A nanobody against mL53, one mutation at a time

Our target today is mL53, a protein of the large ribosomal subunit, from Saccharomycetales, though the sequence shown may be only one domain of it.

Target sequence: MITKYFTSAIVRMPPAGHAAKLARVFLAQIPPRQRTDIDVQFKLLNPTETAVPEIKVKFKDGTLLDVDPLTTSTREMVETFDRHSRKLQVEDALKE

Our binder is a nanobody, and this is the sequence we start from: EVQLVESGGGLVQAGGSLRLSCVASGIITDDNFMAWYRQPPGNERDWVATIMRDFIGYADSVKGRFTVSRDNAKNTLYLQMNSLEPEDTATYYCWDFNLQIWGQGTLVTVSS

The two are predicted to dock like this:
């Protein structure tokens, strides 16, 4: 997952299930040296809570993208964020 | 089979401090996504604090009073609780997201 262009992320996850696994994988793919560059706010849902899980990313260009953690696969999540990161990577290269 | 064992609970006066420990019977690393929850009497389990690598999160009700930390050499998760209030009275549970297991809980009672 390309995280260079993230400025912030909101992660709201339940303690178990697919959404919990997806949120854990999302956080695990942020390199330790980028932890201070990305404002990550995460909140855990209570075990019996029916509130909606959330993974939302803000990019350096101000773009907000999210995925539905209940239905999105790991591959779909990575591709969704990588598509925008690759766009910004190209734009950076053209500004050189 | 890995187990989590909480300890350090007890009776304390309001304004006091306690340090909870959660010892894993197996190896845990920085990649283990771990959390503290609490269950007040007659209520559901509420999230308290979470740690994964250097990502740390707190419930609003405990920010500035509670500190989560981890010692991987001891396979132990800690919760330092300061400025305790009667509403902090609960059974405190350790949770590991990678292993999908709960500890047995440790009771904290804060008297006014």

Everything I say about structure or binding comes from computed models of the complex and how favorable their interfaces look, not from laboratory measurement. Residue numbers simply count along each chain as shown.

The first mutation is F55W, in the binder's CDR2. As for F55W, the binder is predicted to end up binding about as well as before, so the working design stays as it is. In that design, the binder's Phe55 lies against Leu27, Ile30, Arg35 and Val40 of the target. Trp55 keeps the last three, adds Phe42, and trades its packing on Leu27 for a hydrogen bond to that residue's backbone. One large aromatic side chain replaces another, which probably explains why so little changes.

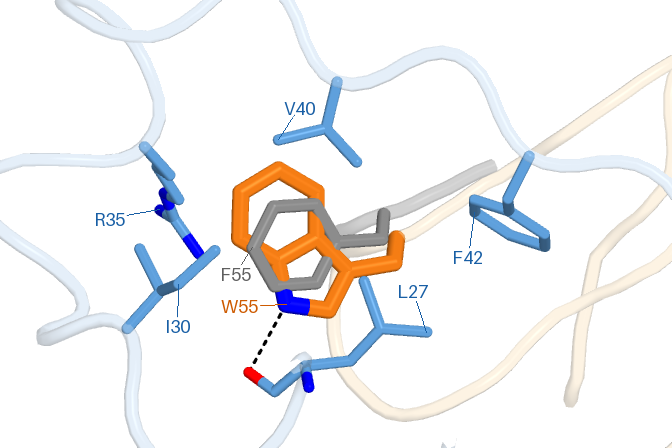
Close-up of F55W, with the old side chain gray, the new one orange, and target residues including Leu27, Ile30, Arg35, Val40 and Phe42 blue. Each close-up shows one of several predicted models, with close polar atoms joined by dashes; the text counts only contacts that most of the models share.

Next come two CDR2 mutations together, R53K and F55T. For binding to the target, the pair is predicted to be harmful, and by a large margin, so we leave it behind. The binder's Arg53 had been hydrogen bonding to the backbone of the target's Ala28 and resting against that residue, while Phe55 covered its greasy patch. With both replaced, the model no longer settles on a placement we can trust. Lysine keeps the positive charge, but threonine is small and partly polar, so I suspect the lost aromatic surface. The round can't separate the two.

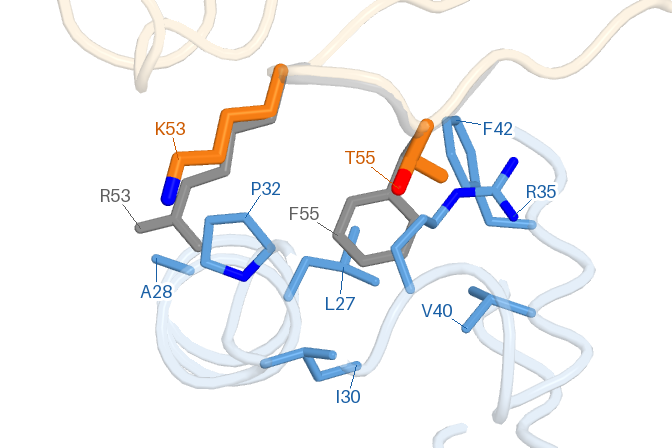
Close-up of R53K and F55T, laid onto the earlier design's pose, with target residues including Leu27, Ala28, Ile30, Arg35 and Val40.

Now three at once: F55Y in CDR2, with F97W and N98D in CDR3. Here's my read on the trio: probably a loss in affinity, going by the prediction, so the working design doesn't move. Before the change, the binder's Phe97 touches Met13, Pro15, Ala20 and Leu44 of the target, and Asn98 only grazes Arg24. Afterward there is no reliable pose to read. An aspartate near the target's Arg24 sounds attractive on charge alone, but that doesn't rescue the combination. Which mutation does the damage, we can't tell.

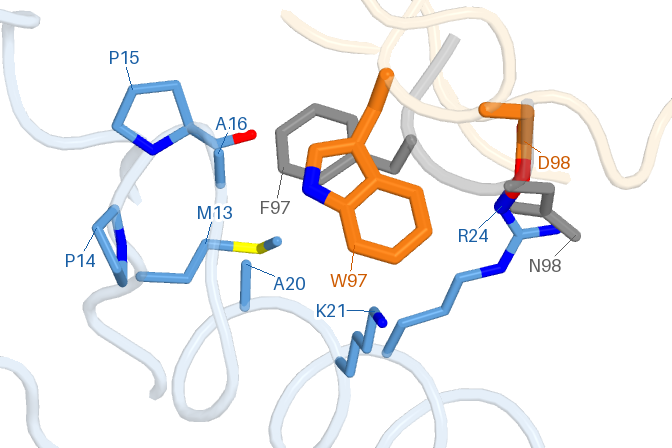
Close-up of F97W and N98D, with target residues including Met13, Pro15, Ala20 and Arg24.

The next round pairs F33L in CDR1 with F97V in CDR3. As for this pair, the binder is predicted to end up binding much better, and it becomes the working design. Leu33 keeps the old contacts of Phe33 with the target's Met13, Arg24 and Phe42, and adds Leu44. Val97 touches less than Phe97 did, keeping only Met13. Meanwhile the binder's Gln100, which wasn't mutated, now hydrogen bonds to the backbone of the target's Pro15. Perhaps two smaller greasy side chains let the loops settle more comfortably. That's an inference, and the credit belongs to the pair.

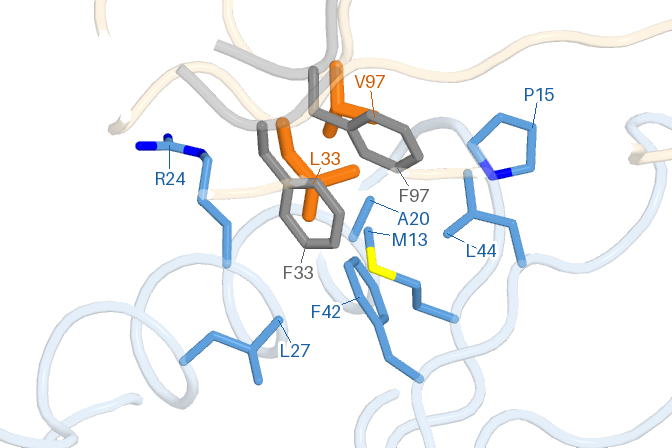
Close-up of F33L and F97V, with target residues including Met13, Pro15, Ala20, Arg24, Phe42 and Leu44.

On that new background we try A35N in CDR1, with R53P and I56P in CDR2. For binding to the target, this trio is predicted to be harmful, severely so, and it isn't carried forward. The binder's Ala35 and Ile56 have only marginal contact, with Leu44 and Phe42 of the target respectively. Arg53 does more: it hydrogen bonds to Ala28's backbone, although it also sits near the target's Arg35, another positive charge. The mutant gives no dependable pose. Proline is rigid, so two of them in one loop may well disturb its shape, but the asparagine is in there too.

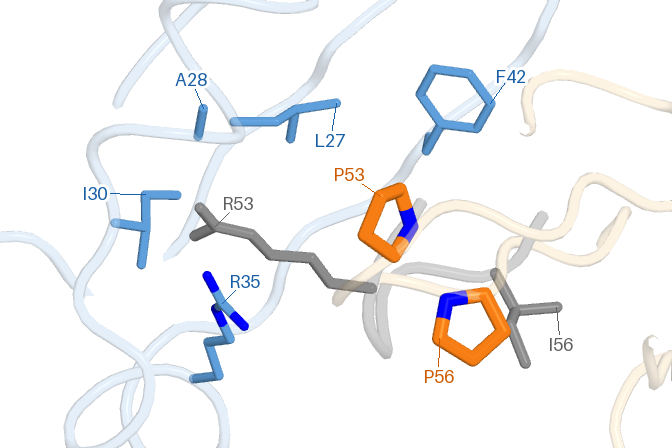
Close-up of R53P and I56P, with target residues including Leu27, Ala28, Ile30, Arg35 and Phe42.

Proline comes up again, this time in CDR1: L33P, together with G57R in CDR2. Here's my read on the pair: probably a loss in affinity, and a big one by the prediction, so we keep what we have. The binder's Leu33 was packing on Met13, Arg24, Phe42 and Leu44 of the target, whereas Gly57 came only just within reach of Phe42. Once again the model finds no trustworthy arrangement. Proline's stiffness at a well-used position is a plausible culprit, but a bulky, charged arginine arrives with it, and we can't divide the blame.

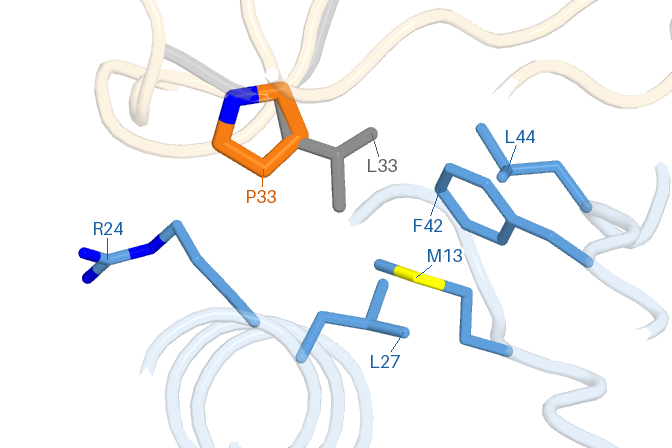
Close-up of L33P, laid onto the earlier design's pose, with target residues including Met13, Arg24, Phe42 and Leu44.

Now a single mutation in CDR2, R53L. As for R53L, the binder is predicted to end up binding better, and it joins the working design. On paper this looks like a sacrifice: the hydrogen bond to Ala28's backbone goes, as does the packing there, and the binder's Met52 lets go of Ala28 too. What Leu53 gains is packing against the target's Arg35. The likely reason is charge: the binder's arginine had been sitting near another arginine, and leucine removes that repulsion.

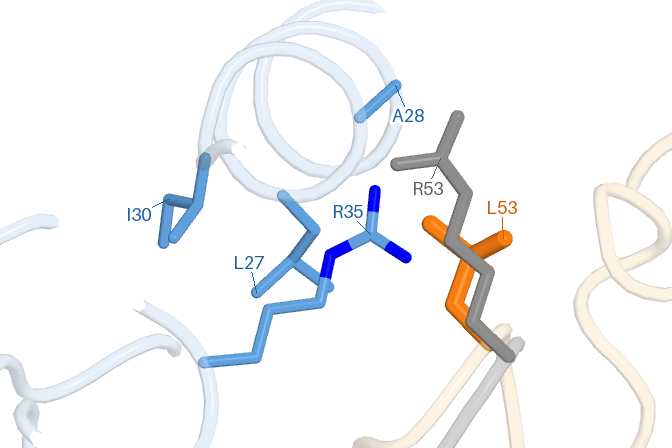
Close-up of R53L, with target residues including Leu27, Ala28, Ile30 and Arg35.

Staying in CDR2, we try G57F. For binding to the target, G57F is predicted to be inconsequential, so it isn't taken up here. Glycine has no side chain to offer, and Phe57 does find new packing on Val40 and Phe42 of the target. But contacts shift elsewhere: the binder's Leu33 loses Phe42 and Leu44, while its Trp47 gains Phe42. My guess is that the new greasy contact is roughly paid for by those losses.

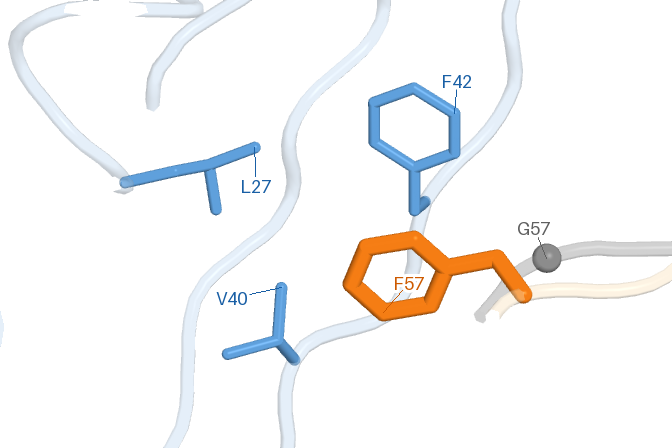
Close-up of G57F, with target residues Leu27, Val40 and Phe42.

Over to CDR3, for Q100L. Here's my read on Q100L: probably no real difference, as the model sees it, and the working design keeps its glutamine. Gln100 hydrogen bonds to the backbone of the target's Pro15 and packs on Ala16. Leu100 can't make that hydrogen bond, but it stays against Ala16, and the binder's Val97 picks up packing on Pro15. Greasy contact may be making up for the lost polar one.

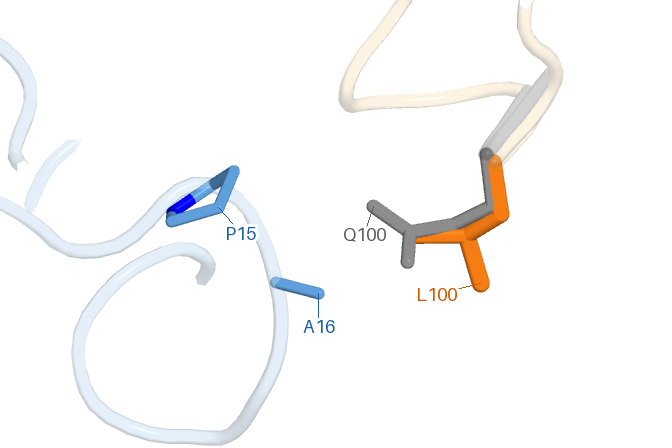
Close-up of Q100L, with target residues Pro15 and Ala16.

The next round spreads across all three loops: L33Y, T50L and Q100V. As for this trio, the binder is predicted to end up binding far worse, and we set it aside. This time there are contacts to read. Tyr33 gains a hydrogen bond to Arg24's backbone but loses Phe42 and Leu44 of the target. Leu50 keeps the contacts Thr50 had with those same two residues. Val100 holds on to nothing steadily. Nearby, the binder's Leu53, Val97 and Asn98 also each lose a contact. Shorter valine probably can't do glutamine's job, but the round doesn't isolate it.

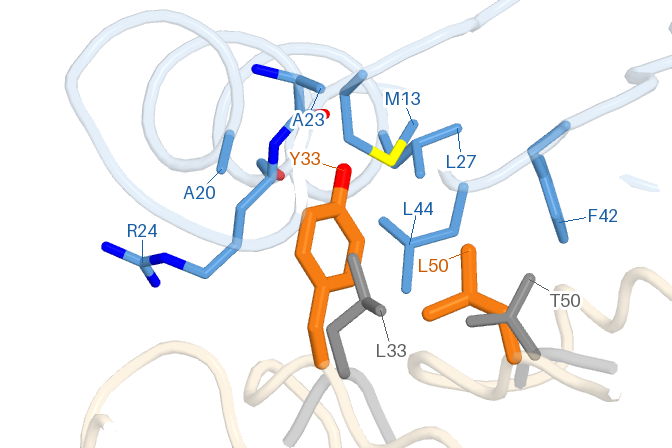
Close-up of L33Y and T50L, with target residues including Met13, Arg24, Leu27, Phe42 and Leu44.

Position 33 returns in L33V, joined by T50D and G57L in CDR2. For binding to the target, the three together are predicted to be harmful, by a wide margin, so nothing carries over. The binder's Thr50 sits against Phe42 and Leu44 of the target, both greasy. Putting aspartate's negative charge there is an unpromising exchange, and that's my leading suspicion. With no dependable pose, though, the contacts can't confirm it, and the other two mutations remain possible contributors.

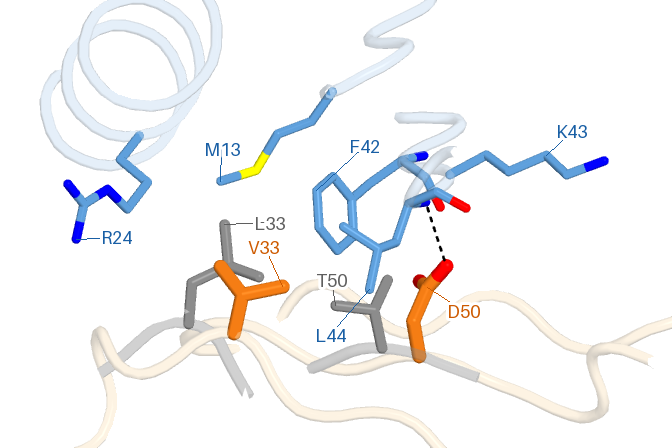
Close-up of L33V and T50D, with target residues including Met13, Arg24, Phe42, Lys43 and Leu44.

Another CDR2 trio follows: T50V, I51F and F55L. Here's my read: probably a loss in affinity, a large one by the prediction, and the working design stands. Yet the contacts look nearly intact. Val50 still packs on the target's Phe42 and Leu44, Phe51 barely reaches Phe42, just as Ile51 did, and Leu55 gives up only Ile30. The binder's Leu33 also loses Leu44. Replacing an aromatic ring with leucine at 55 may matter, but these contacts don't account for a drop of this size.

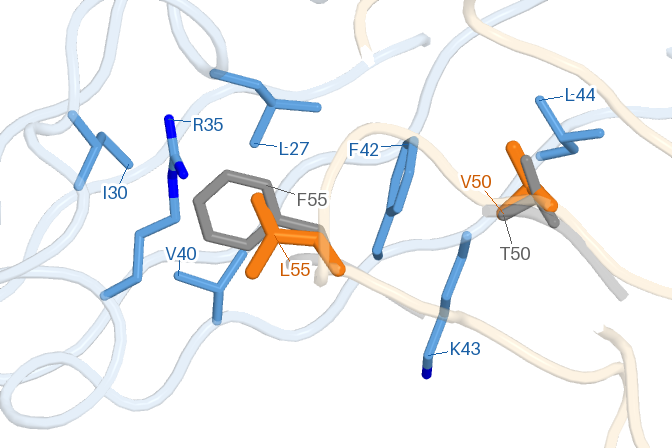
Close-up of T50V and F55L, with target residues including Leu27, Ile30, Arg35, Val40, Phe42 and Leu44.

Now L33M in CDR1 goes in with two mutations we've met on their own, F55W and G57F. As for this trio, the binder is predicted to end up binding better, and it becomes the working design. Met33 keeps Met13, Arg24 and Phe42 of the target, giving up Leu44. Trp55 hydrogen bonds to Leu27's backbone while still packing on Leu27, Ile30, Arg35 and Val40. Phe57 packs on Leu27, Val40 and Phe42. The extra aromatic surface probably helps, but F55W and G57F each looked neutral alone, and L33M hasn't been isolated, so the gain belongs to the set.

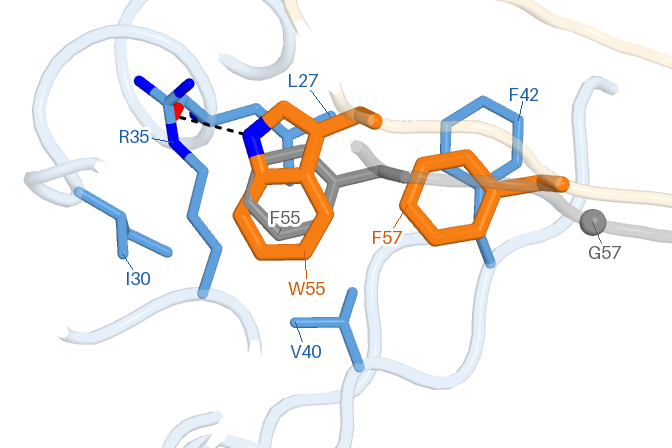
Close-up of F55W and G57F, with target residues Leu27, Ile30, Arg35, Val40 and Phe42.

What follows is effectively a swap of CDR2 neighbors: D54W and W55D. For binding to the target, the swap is predicted to be harmful, and heavily so; it goes no further. The binder's Asp54 had a salt bridge with the target's Arg35. Asp55 recreates that salt bridge, so the charge pairing survives. What disappears is Trp55's cover over Leu27, Ile30 and Val40, while Trp54 finds only Pro32. The lost greasy contact is the likelier reason.

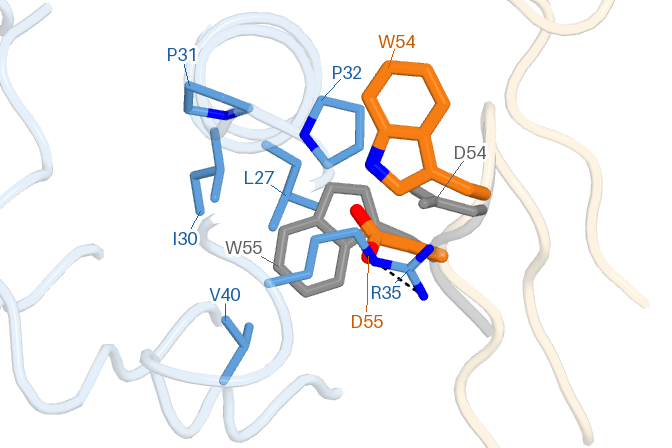
Close-up of D54W and W55D, with target residues including Leu27, Ile30, Pro32, Arg35 and Val40.

A single mutation next, F57Y in CDR2. Here's my read on F57Y: probably a loss in affinity, according to the model, so phenylalanine stays. Tyr57 still packs on Val40 and Phe42 of the target but loses Leu27. It differs from phenylalanine by one hydroxyl, and that group makes no hydrogen bond to the target here. Added polarity in a greasy spot, with nothing to pay for it, is a reasonable explanation.

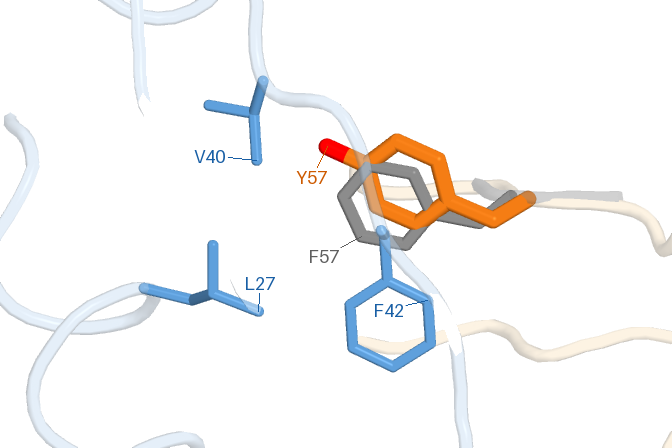
Close-up of F57Y, with target residues Leu27, Val40 and Phe42.

Same position, different aromatic: F57W. As for F57W, the binder is predicted to end up binding about as well as before, and the working design is unchanged. Trp57 keeps all three of phenylalanine's packing partners and adds a hydrogen bond to the backbone of the target's Val40. In exchange, the binder's Leu53 loses Ala28, and Trp55 loses its hydrogen bond to Leu27's backbone. Those changes plausibly cancel.

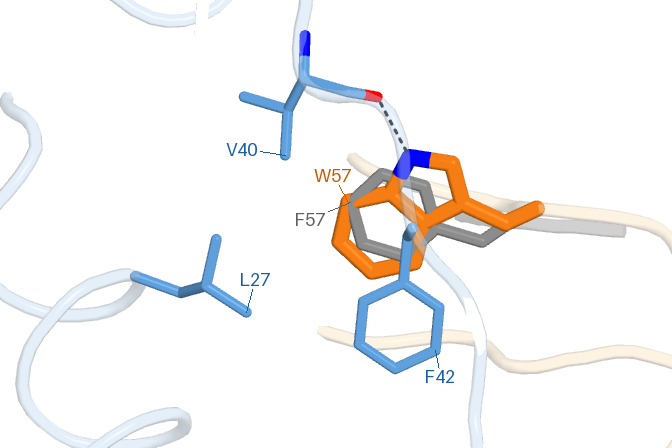
Close-up of F57W, with target residues Leu27, Val40 and Phe42.

F57W then appears again, beside A35D in CDR1 and L53K in CDR2. For binding to the target, this combination is predicted to be harmful, by a large margin, and it isn't adopted. There's no reliable pose to inspect. Since F57W looked neutral alone, I'd look first at the other two: a negative charge near the target's greasy Leu44, and a positive one returned to the neighborhood of its Arg35. That's still an inference, because neither was tried separately.

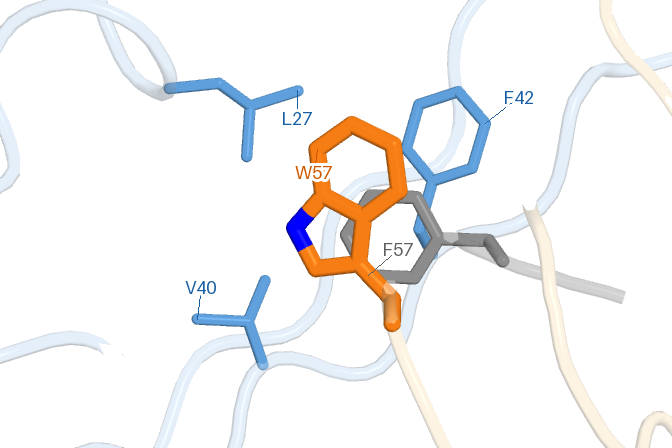
Close-up of F57W in the combination with A35D and L53K, with target residues Leu27, Val40 and Phe42.

That leaves the design built from F33L with F97V, then R53L, then L33M with F55W and G57F as the overall best, predicted to bind far better than the start: EVQLVESGGGLVQAGGSLRLSCVASGIITDDNMMAWYRQPPGNERDWVATIMLDWIFYADSVKGRFTVSRDNAKNTLYLQMNSLEPEDTATYYCWDVNLQIWGQGTLVTVSS

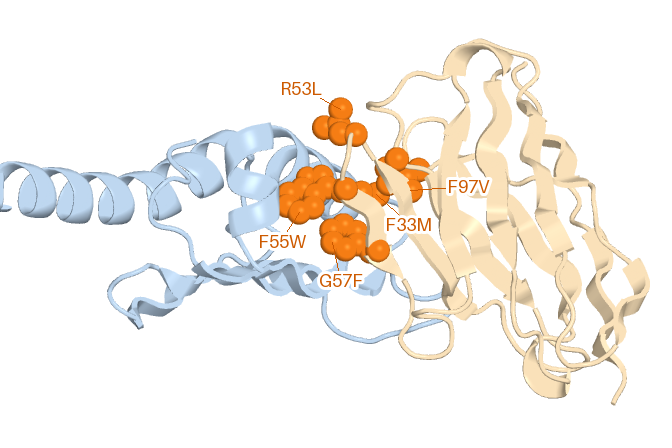
The whole final complex, with the target pale blue, the binder pale orange, and the side chains that differ from the start shown as orange spheres.

So what does this target want from a binder? The predictions favor a broad greasy surface in CDR2, with one well-placed negative charge. At 55, keep a large aromatic, phenylalanine or tryptophan; tyrosine, threonine, leucine and aspartate all appear only in losing combinations. At 57, phenylalanine or tryptophan serves well, and tyrosine is the one to avoid. At 53, leucine is favored over arginine, and it's wise to keep positive charge away from the target's Arg35. Asp54 answers that same arginine with a salt bridge, so it's worth keeping.

At 33, leucine and methionine both feature in improved designs, while proline, tyrosine and valine appear only in combinations that fare badly. Thr50 is best left alone: leucine, aspartate and valine all come in losing sets, though none was tested singly. The same caution covers Ala35. In CDR3, valine at 97 belongs to a winning pair, and glutamine or leucine at 100 looks equally good. Finally, the binder's Tyr37, Glu44, Arg45, Asp46 and Trp47 hold the target's 44 to 48 stretch in the final model. We never varied them, so the sensible course is to preserve them.